Engineer: The target is thylakoid-associated protein slr0729 from Synechocystis sp.: MTSTTPEIEALAADIGEQIAIDVAKWNLFLAEAHLHIPLAERVYPLLEKDELGRAGVEAALKDLSVAIGGGKVNISLLDALSSTMVNRLLTLLEEYQSKNF

The starting antibody Fv, with each chain numbered sequentially, is: VH: EVQLVQSGAEVKKPGASVKVSCKASGYNFTSYPIHWVRQAPGQGLEWIGGISLSLDKIYYRRKFQGRVTMTADTSTSTVYMELSSLRSEDTAVYYCARYSYGSSSGTIGFDYWGQGTLVTVSS VL: DVQVTQSPSSLSASVGDRVTITCRSSQSLLFVFGIQFLSWYLHKPGKAPQLLIYDASKRASGVPDRFSGSGSGTDFTLTISSLQPEDFATYYCLQRYENTYTFGQGTKVEIK

Predicted starting complex, target first:
Amino acid sequence: MTSTTPEIEALAADIGEQIAIDVAKWNLFLAEAHLHIPLAERVYPLLEKDELGRAGVEAALKDLSVAIGGGKVNISLLDALSSTMVNRLLTLLEEYQSKNF
Amino acid sequence: EVQLVQSGAEVKKPGASVKVSCKASGYNFTSYPIHWVRQAPGQGLEWIGGISLSLDKIYYRRKFQGRVTMTADTSTSTVYMELSSLRSEDTAVYYCARYSYGSSSGTIGFDYWGQGTLVTVSS
Amino acid sequence: DVQVTQSPSSLSASVGDRVTITCRSSQSLLFVFGIQFLSWYLHKPGKAPQLLIYDASKRASGVPDRFSGSGSGTDFTLTISSLQPEDFATYYCLQRYENTYTFGQGTKVEIK
Repeated sequence: MTSTTPEIEALAADIGEQIAIDVAKWNLFLAEAHLHIPLAERVYPLLEKDELGRAGVEAALKDLSVAIGGGKVNISLLDALSSTMVNRLLTLLEEYQSKNF
Repeated sequence: EVQLVQSGAEVKKPGASVKVSCKASGYNFTSYPIHWVRQAPGQGLEWIGGISLSLDKIYYRRKFQGRVTMTADTSTSTVYMELSSLRSEDTAVYYCARYSYGSSSGTIGFDYWGQGTLVTVSS
Repeated sequence: DVQVTQSPSSLSASVGDRVTITCRSSQSLLFVFGIQFLSWYLHKPGKAPQLLIYDASKRASGVPDRFSGSGSGTDFTLTISSLQPEDFATYYCLQRYENTYTFGQGTKVEIK
């Protein structure tokens, strides 16, 4: 794990402005939810190790918890994203890997 | 830097429609939602609705549902708000505003605003 | 839509005064993802509104530290610790609920 903070911040910014949660009539960009950096930290190793794939990205999304209903209910970030957003995330990560690795 | 420039003032009769434009520059147009807020004379600010091209979503305040339409033209980086069936209470200054979701600046909210467009509805 | 009420509707104050404005929501805010979607704006005649506070308590970029926000649930407060000449304006809270936004009716801060 030799990535620097600037690289993770750059990936997090891309994620945070393109990927949005769609839960209970809320649409929140991941930056608004403060989830873009934690997600970038979990998926960046997949890019470094050339292990990028749907299963690994979904595992990273499952590892992140989203509190709703005033913090009374937790769901995974995977469950909070539409299939369209998961696909957009995969495309974003593939493009990022192509440009930077 | 970021600018939102609105179309000029309009005078309309009751029952007509008005379409106000908001041309954005200085940032990636499709990455930030644009919302509309108005202020009638002697009144406070009132949110009308917003459009997010990134999410392909449009949101309207319930009271305007059915009378307001928001559209965008990406080739000109311009958002439009059209309000129909105008009444005298629709006389107001209409603002467009960009919504920042905090990915780079950290600040969340309406960070840049247009200069305002006065719409006068008179009988 | 959520109803948002500000108090007071207006106040008179002098430079150097501590000013407190409250904002109440008609329903308890749900803390989706631990965030309170309540913000404060300053508005002067002939100018566009200016963001002061977001997430109930965070200052927007470039906003002086004399502005602070607090509160949770249904009750929120904007405090100006030492009023300056440029602070005479109308202040609005803005609540987000789901994908809609509601402004309070405004609090006009006037020179005494």

Analyst: Every structure and outcome here reflects how a prediction model sees the interface, and none is a laboratory measurement.

Engineer: The first step is VH L55E + VL V32W. What happens?

Analyst: VH L55 rests on target A20 and F29, and VL V32 on target W26. The pair is inferior by the score, so the start remains the baseline. The tryptophan adds target V23, A24 and I68, while the glutamate keeps only F29. A charge may suit that nonpolar patch poorly, though either substitution could be responsible.

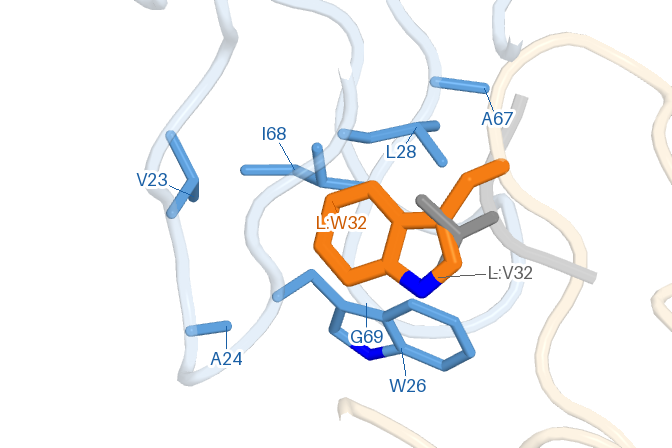
VL V32W near target V23, A24, W26 and I68, with the old side chain gray, the new one orange and target residues blue. The close-ups each come from a single predicted structure, whose polar contacts are dashed; the description keeps to bonds found in a majority of the models.

Engineer: What about VH S52F + VH L55Y?

Analyst: VH S52 only grazes target F29, which VH L55 covers along with A20. This design is far inferior by the score. The phenylalanine finds little to touch, and the tyrosine trades target F29 for N27 and M85. VH S54 also loses target F29 and R88, suggesting that the added bulk displaces the loop.

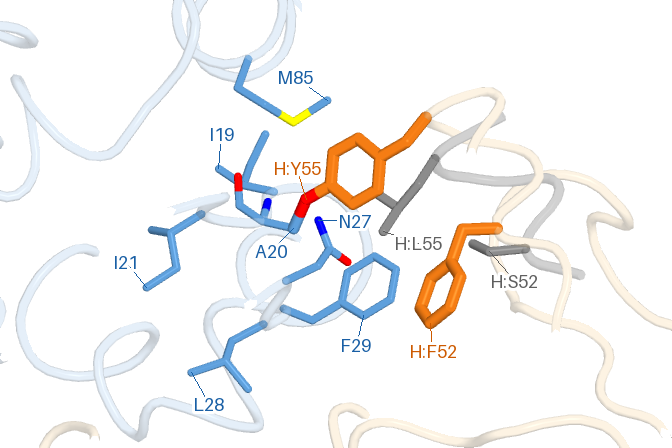
VH S52F + VH L55Y beside target A20, N27, F29 and M85.

Engineer: And VH L55T + VL F31M?

Analyst: The leucine lies on target A20 and F29, while VL F31 merely brushes target G70 and G71. The score is essentially unchanged, and the baseline stays. Threonine retains F29 and methionine makes no lasting contact, so a smaller side chain seems tolerable at VH 55.

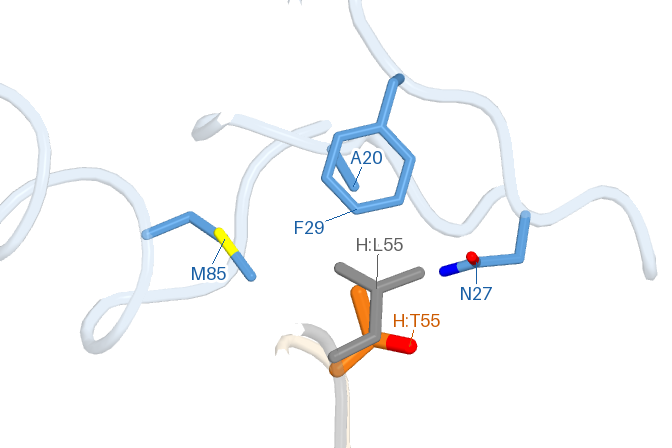
VH L55T with target A20, N27, F29 and M85.

Engineer: How does VH L55Y + VL N99Q fare?

Analyst: Along with that leucine, it replaces VL N99, which hydrogen-bonds to the backbone of target K25 and N27 and to the N27 side chain. By the score, it is inferior. The tyrosine bonds to target D22 and N27, but the glutamine keeps only the N27 backbone bond. Its extra length may spoil the asparagine's fit.

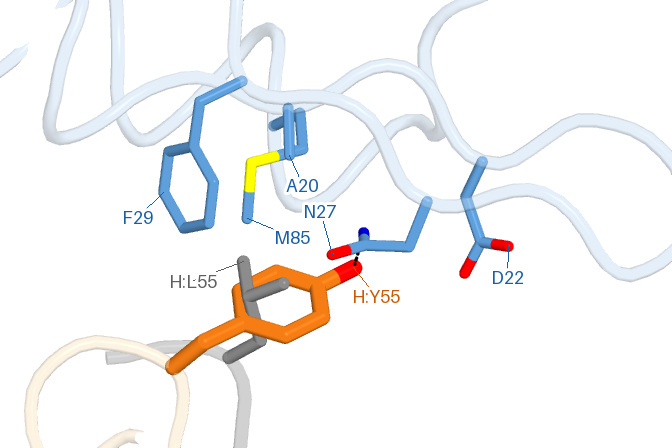
VH L55Y among target A20, D22, N27 and F29.

Engineer: Suppose the step is VH L55Y + VL E98Y.

Analyst: VL E98 lies against target K25 and W26, and the leucine against A20 and F29. The result is far inferior by the score. Both tyrosines touch more target residues, yet VH Y59 loses its bond to target N27 and VL Y97 leaves target W26. Every pairing with VH L55Y has lost ground, which hints that this ring disturbs its neighbours.

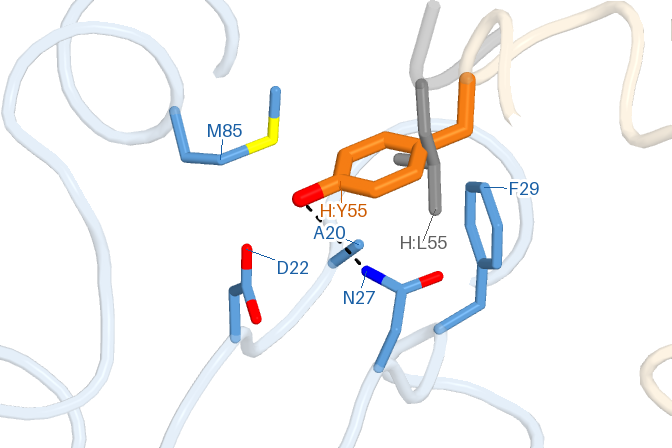
VH L55Y near target A20, N27, F29 and M85.

Engineer: What does VL I35Q + VL R96L do?

Analyst: VL I35 touches target A33 and H34. VL R96 lies on target W26, bonds to the N27 backbone and forms a salt bridge with E32. The variant is inferior by the score, and it docks differently. The glutamine bonds to the H34 backbone, but the leucine hardly reaches E32. Losing the arginine's polar anchors plausibly lets the pose shift.

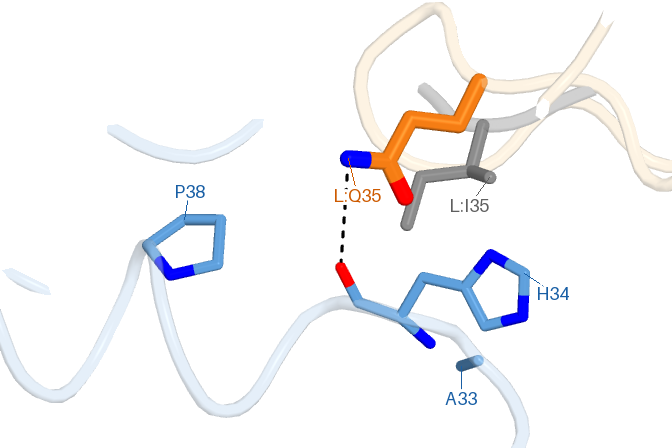
VL I35Q near target A33, H34 and P38, with the old binder laid onto the new pose.

Engineer: And VH L55Q + VL I35Q?

Analyst: These replace nonpolar contacts with target A20 and F29, and with A33 and H34, respectively. The pair comes out slightly inferior by the score. VH Q55 adds target N27 and M85, and VL Q35 bonds to H34 and the E32 backbone. The new contacts may not quite repay the cost of taking amides out of water.

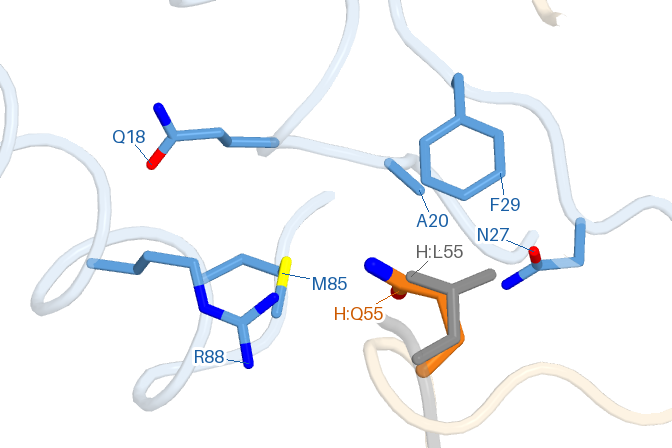
VH L55Q beside target A20, N27, F29 and M85.

Engineer: Next is VH L55V + VH S103T.

Analyst: VH S103 touches target A13, and the leucine A20 and F29. The design is level with the baseline by the score and is not kept. Threonine still meets A13 and valine still meets F29, so these conservative substitutions appear to preserve enough of the fit.

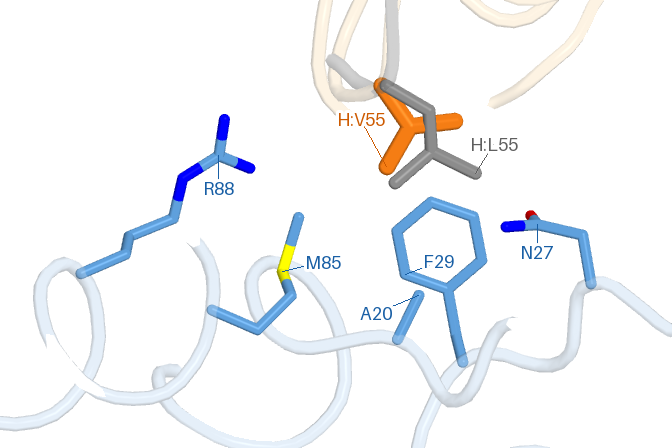
VH L55V with target A20, N27 and F29.

Engineer: What comes of VH S103E + VL I35Y?

Analyst: The serine sits on target A13, and the isoleucine on A33 and H34. This one is inferior by the score. Both new residues hydrogen-bond to target H34, but VL V32 loses target W26 and VL F33 loses target I21. Gathering larger side chains around H34 may unsettle that VL loop.

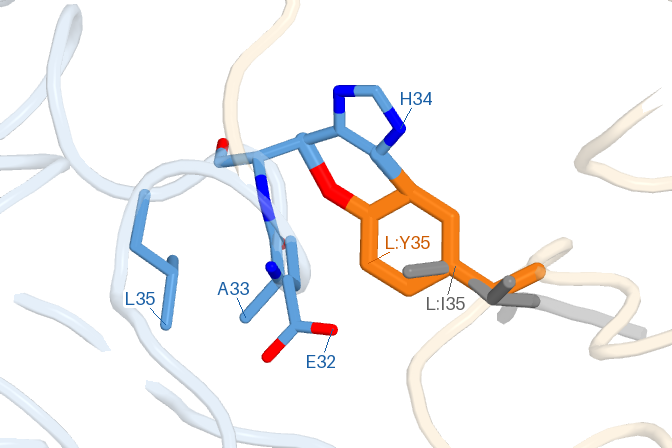
VL I35Y against target E32, A33, H34 and L35.

Engineer: How about VH S54T + VH S103A?

Analyst: VH S54 touches target F29 and has a backbone hydrogen bond to R88, while VH S103 touches A13. The pair is superior by the score and becomes the baseline. Threonine keeps both contacts and adds target Q18, and alanine covers G16 as well as A13. Snugger packing with little added bulk is a likely reason, though the credit cannot be divided.

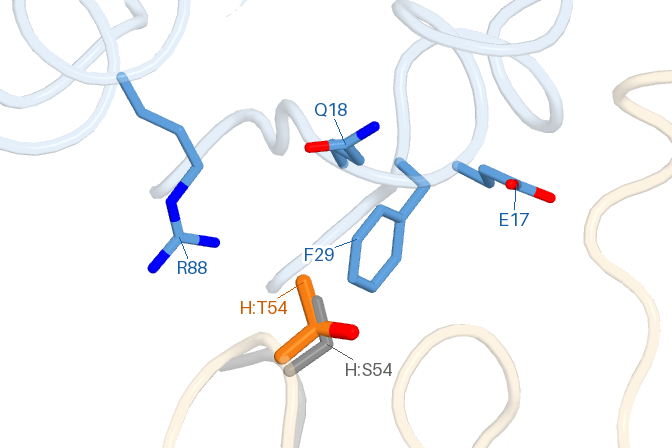
VH S54T among target E17, Q18, F29 and R88.

Engineer: From that baseline, what does VH S52L + VH T54L give?

Analyst: VH S52 skims target F29, and VH T54 engages Q18, F29 and R88. It gives a design inferior by the score. VH L52 finds no stable partner, and VH L54 touches the same target residues but lacks the backbone bond to R88. Larger side chains may push this loop out of position.

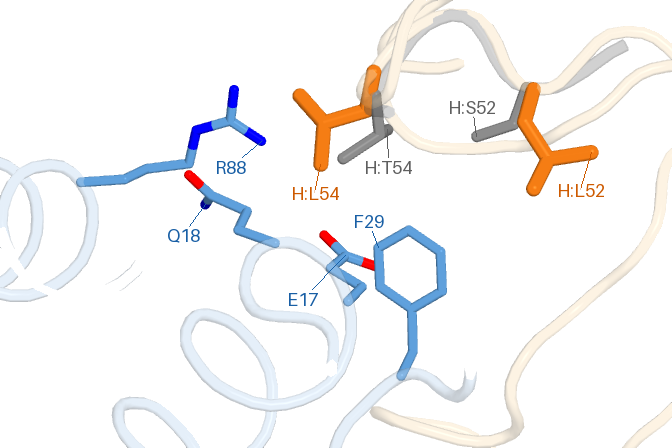
VH S52L + VH T54L near target Q18, F29 and R88.

Engineer: And VH T54S + VL F33L?

Analyst: The threonine has those same contacts, and VL F33 leans on target V66 in this baseline. The score hardly moves, so neither substitution is kept. Serine gives up target Q18 but adds a bond to R88, while leucine meets A33 and V66 and pairs its backbone with A67. Both could be neutral, or small effects could cancel.

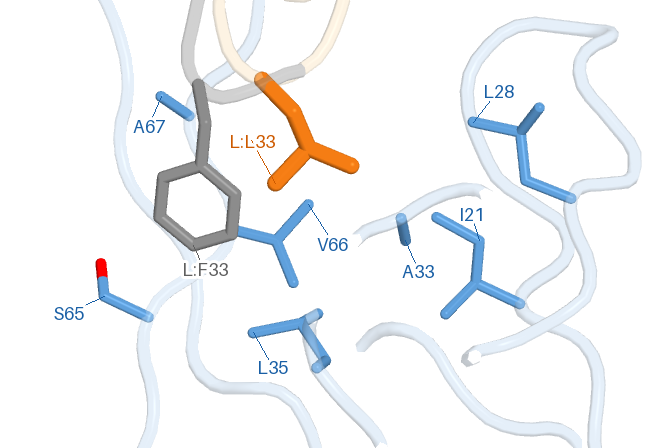
VL F33L beside target A33, L35, V66 and A67.

Engineer: What happens with VH K57L + VH G102W?

Analyst: VH K57 lies against target N27, and VH G102 scarcely reaches A31 and H36. The step proves inferior by the score. Leucine keeps N27 and tryptophan spreads over target A13, E17 and A31, but VH A103 loses A13 and VH I108 loses E32. The ring may gain its contacts at its neighbours' expense.

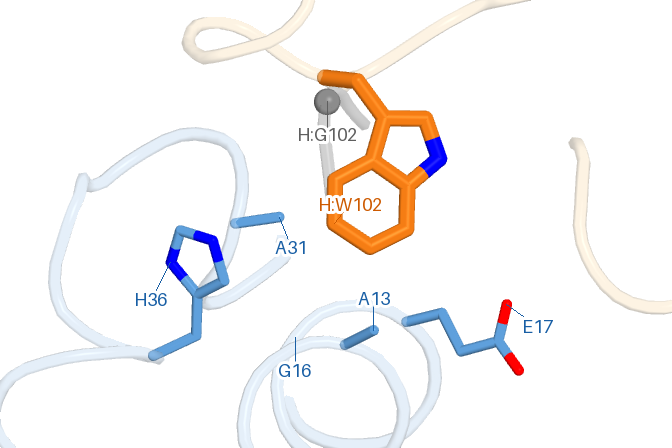
VH G102W with target A13, E17, A31 and H36.

Engineer: Then VH S104R + VL Y97W?

Analyst: VH S104 just brushes target A13, and VL Y97 rests on target W26. By the score this is slightly superior, and both substitutions join the baseline. Arginine lies along A13 and forms salt bridges with target D14 and E17, while tryptophan keeps W26. Matching the acidic helix is a plausible explanation, although the larger ring may also contribute.

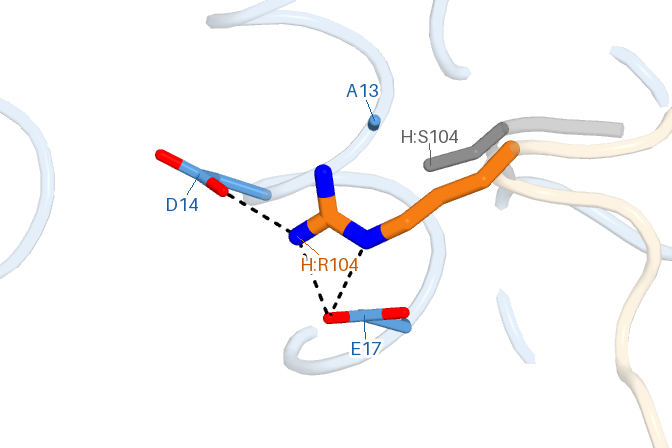
VH S104R beside target A13, D14 and E17.

Engineer: How does VH A103W + VL N99W compare?

Analyst: VH A103 nestles against target A13, G16 and E17, and VL N99 bonds to K25 and N27. It is far inferior by the score. VH W103 bonds to the G16 backbone but leaves A13, and VL W99 reaches target L28 and F29 but forfeits the backbone bonds. VH T54 also loses target Q18 and R88, so the bulk seems to disturb the wider interface.

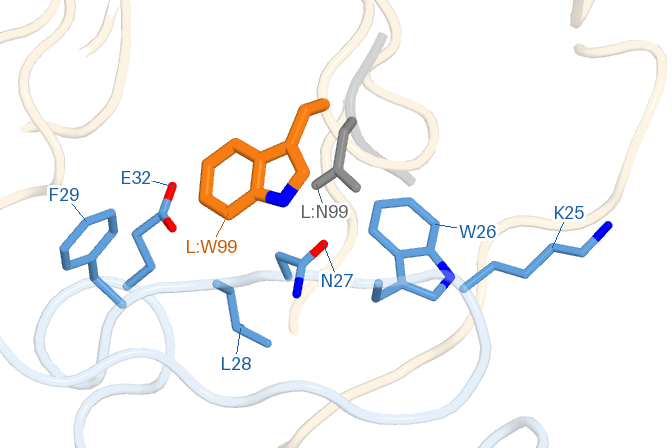
VL N99W near target K25, N27, L28 and F29.

Engineer: What about VH Y59D + VL N99I?

Analyst: Both original residues hydrogen-bond to target N27, and VL N99 also to the K25 backbone. The variant ranks as far inferior by the score. Aspartate makes no lasting contact, and isoleucine only grazes K25 and N27. Stripping away the hydrogen bonds around N27 is the likely cause.

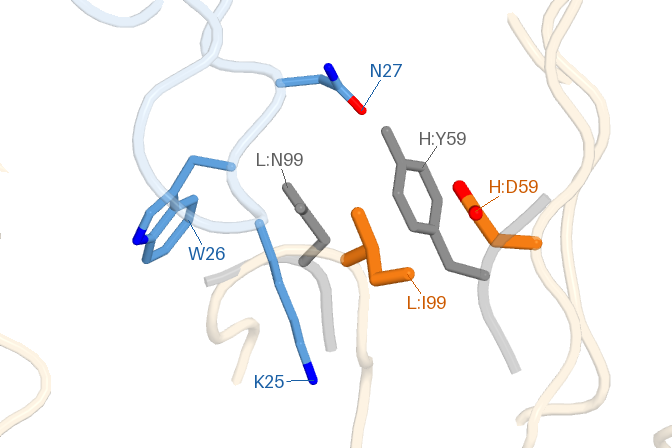
VH Y59D + VL N99I with target K25, W26 and N27.

Engineer: And VL L30G + VL F33L?

Analyst: VL L30 hardly touches target G70, while VL F33 now lies on target A67 and pairs with its backbone. This design is slightly superior by the score and becomes the baseline. Glycine stays marginal, and leucine keeps the backbone bond while fitting against target A33, L35 and V66. That patch may suit leucine, but VL F33L brought no net gain alongside VH T54S, so its partner may matter.

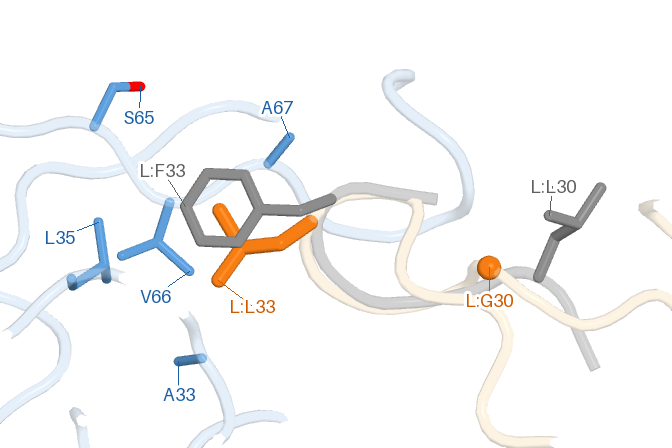
VL L30G + VL F33L with target A33, L35, V66 and A67.

Engineer: What does VH Y101I + VL V32I do?

Analyst: VH Y101 contacts target E17, F29 and E32 and pairs with the E32 backbone. VL V32 touches target W26 and L28. The score is about the same, and the baseline stands. VH I101 preserves all of the tyrosine's contacts and VL I32 adds target V66, suggesting that VH 101 need not be aromatic.

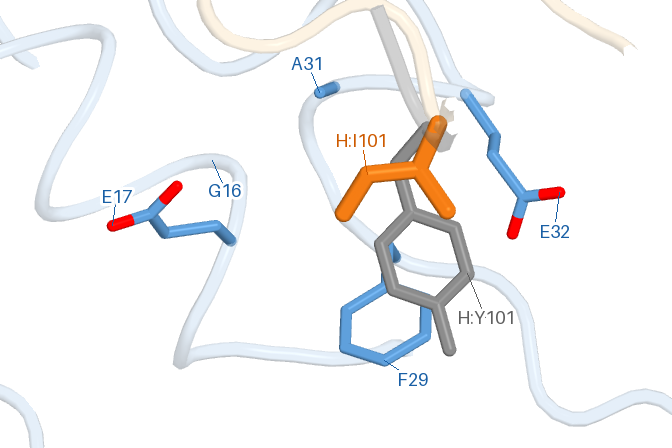
VH Y101I among target E17, F29 and E32.

Engineer: And VH K57N + VL G30S?

Analyst: The lysine lies on target N27, and the glycine skims G70. The pair ties with the baseline by the score and is not adopted. Asparagine only brushes N27 and serine remains marginal at G70, so neither substitution seems to matter much.

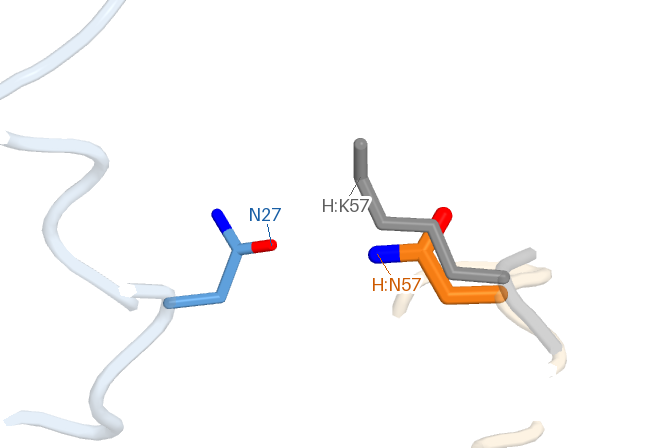
VH K57N beside target N27.

Engineer: Which design is best overall?

Analyst: It carries VH S54T + VH S103A + VH S104R + VL L30G + VL F33L + VL Y97W. It is far superior to the start by the score, and its interface is predicted with confidence.

Its sequence is: VH: EVQLVQSGAEVKKPGASVKVSCKASGYNFTSYPIHWVRQAPGQGLEWIGGISLTLDKIYYRRKFQGRVTMTADTSTSTVYMELSSLRSEDTAVYYCARYSYGARSGTIGFDYWGQGTLVTVSS VL: DVQVTQSPSSLSASVGDRVTITCRSSQSLGFVLGIQFLSWYLHKPGKAPQLLIYDASKRASGVPDRFSGSGSGTDFTLTISSLQPEDFATYYCLQRWENTYTFGQGTKVEIK

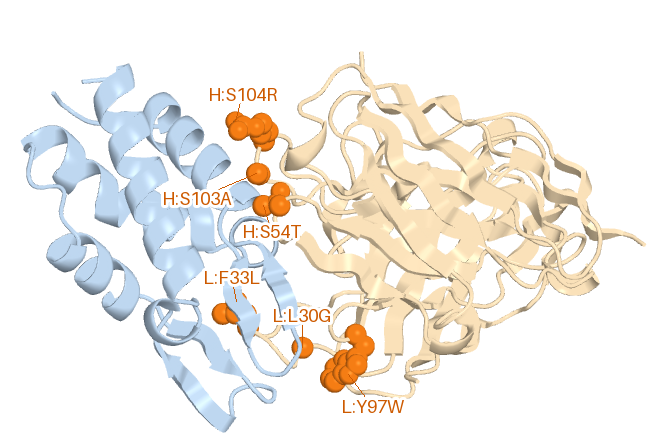
The whole final complex, with the target pale blue, the binder pale orange and side chains that differ from the start as orange spheres.

Engineer: So what does this target want from a binder?

Analyst: The predictions favor a precise polar network around target N27, supplied by VL N99, VH Y59 and VL R96, with that arginine also pairing with target E32. Beside it, VL V32, F37, W97 and E98 surround target W26. Target F29 is best covered by modest side chains: threonine at VH 54, keeping the backbone bond to target R88, and leucine, valine or threonine at VH 55. Tyrosine or isoleucine serves at VH 101.

Along the helix from target A13 to E17, they favor a small residue at VH 103 and a positive one at VH 104. On the VL side, they favor leucine at 33, with its backbone paired to target A67, and isoleucine at 35.

They disfavor bulky residues at VH 52, 102 and 103, tyrosine at VH 55, glutamine or tyrosine at VL 35, and replacing VL R96 or VL N99. Because the substitutions come in pairs, these preferences remain inferences. Extra contacts from a large side chain repeatedly fail to help when its neighbours lose theirs.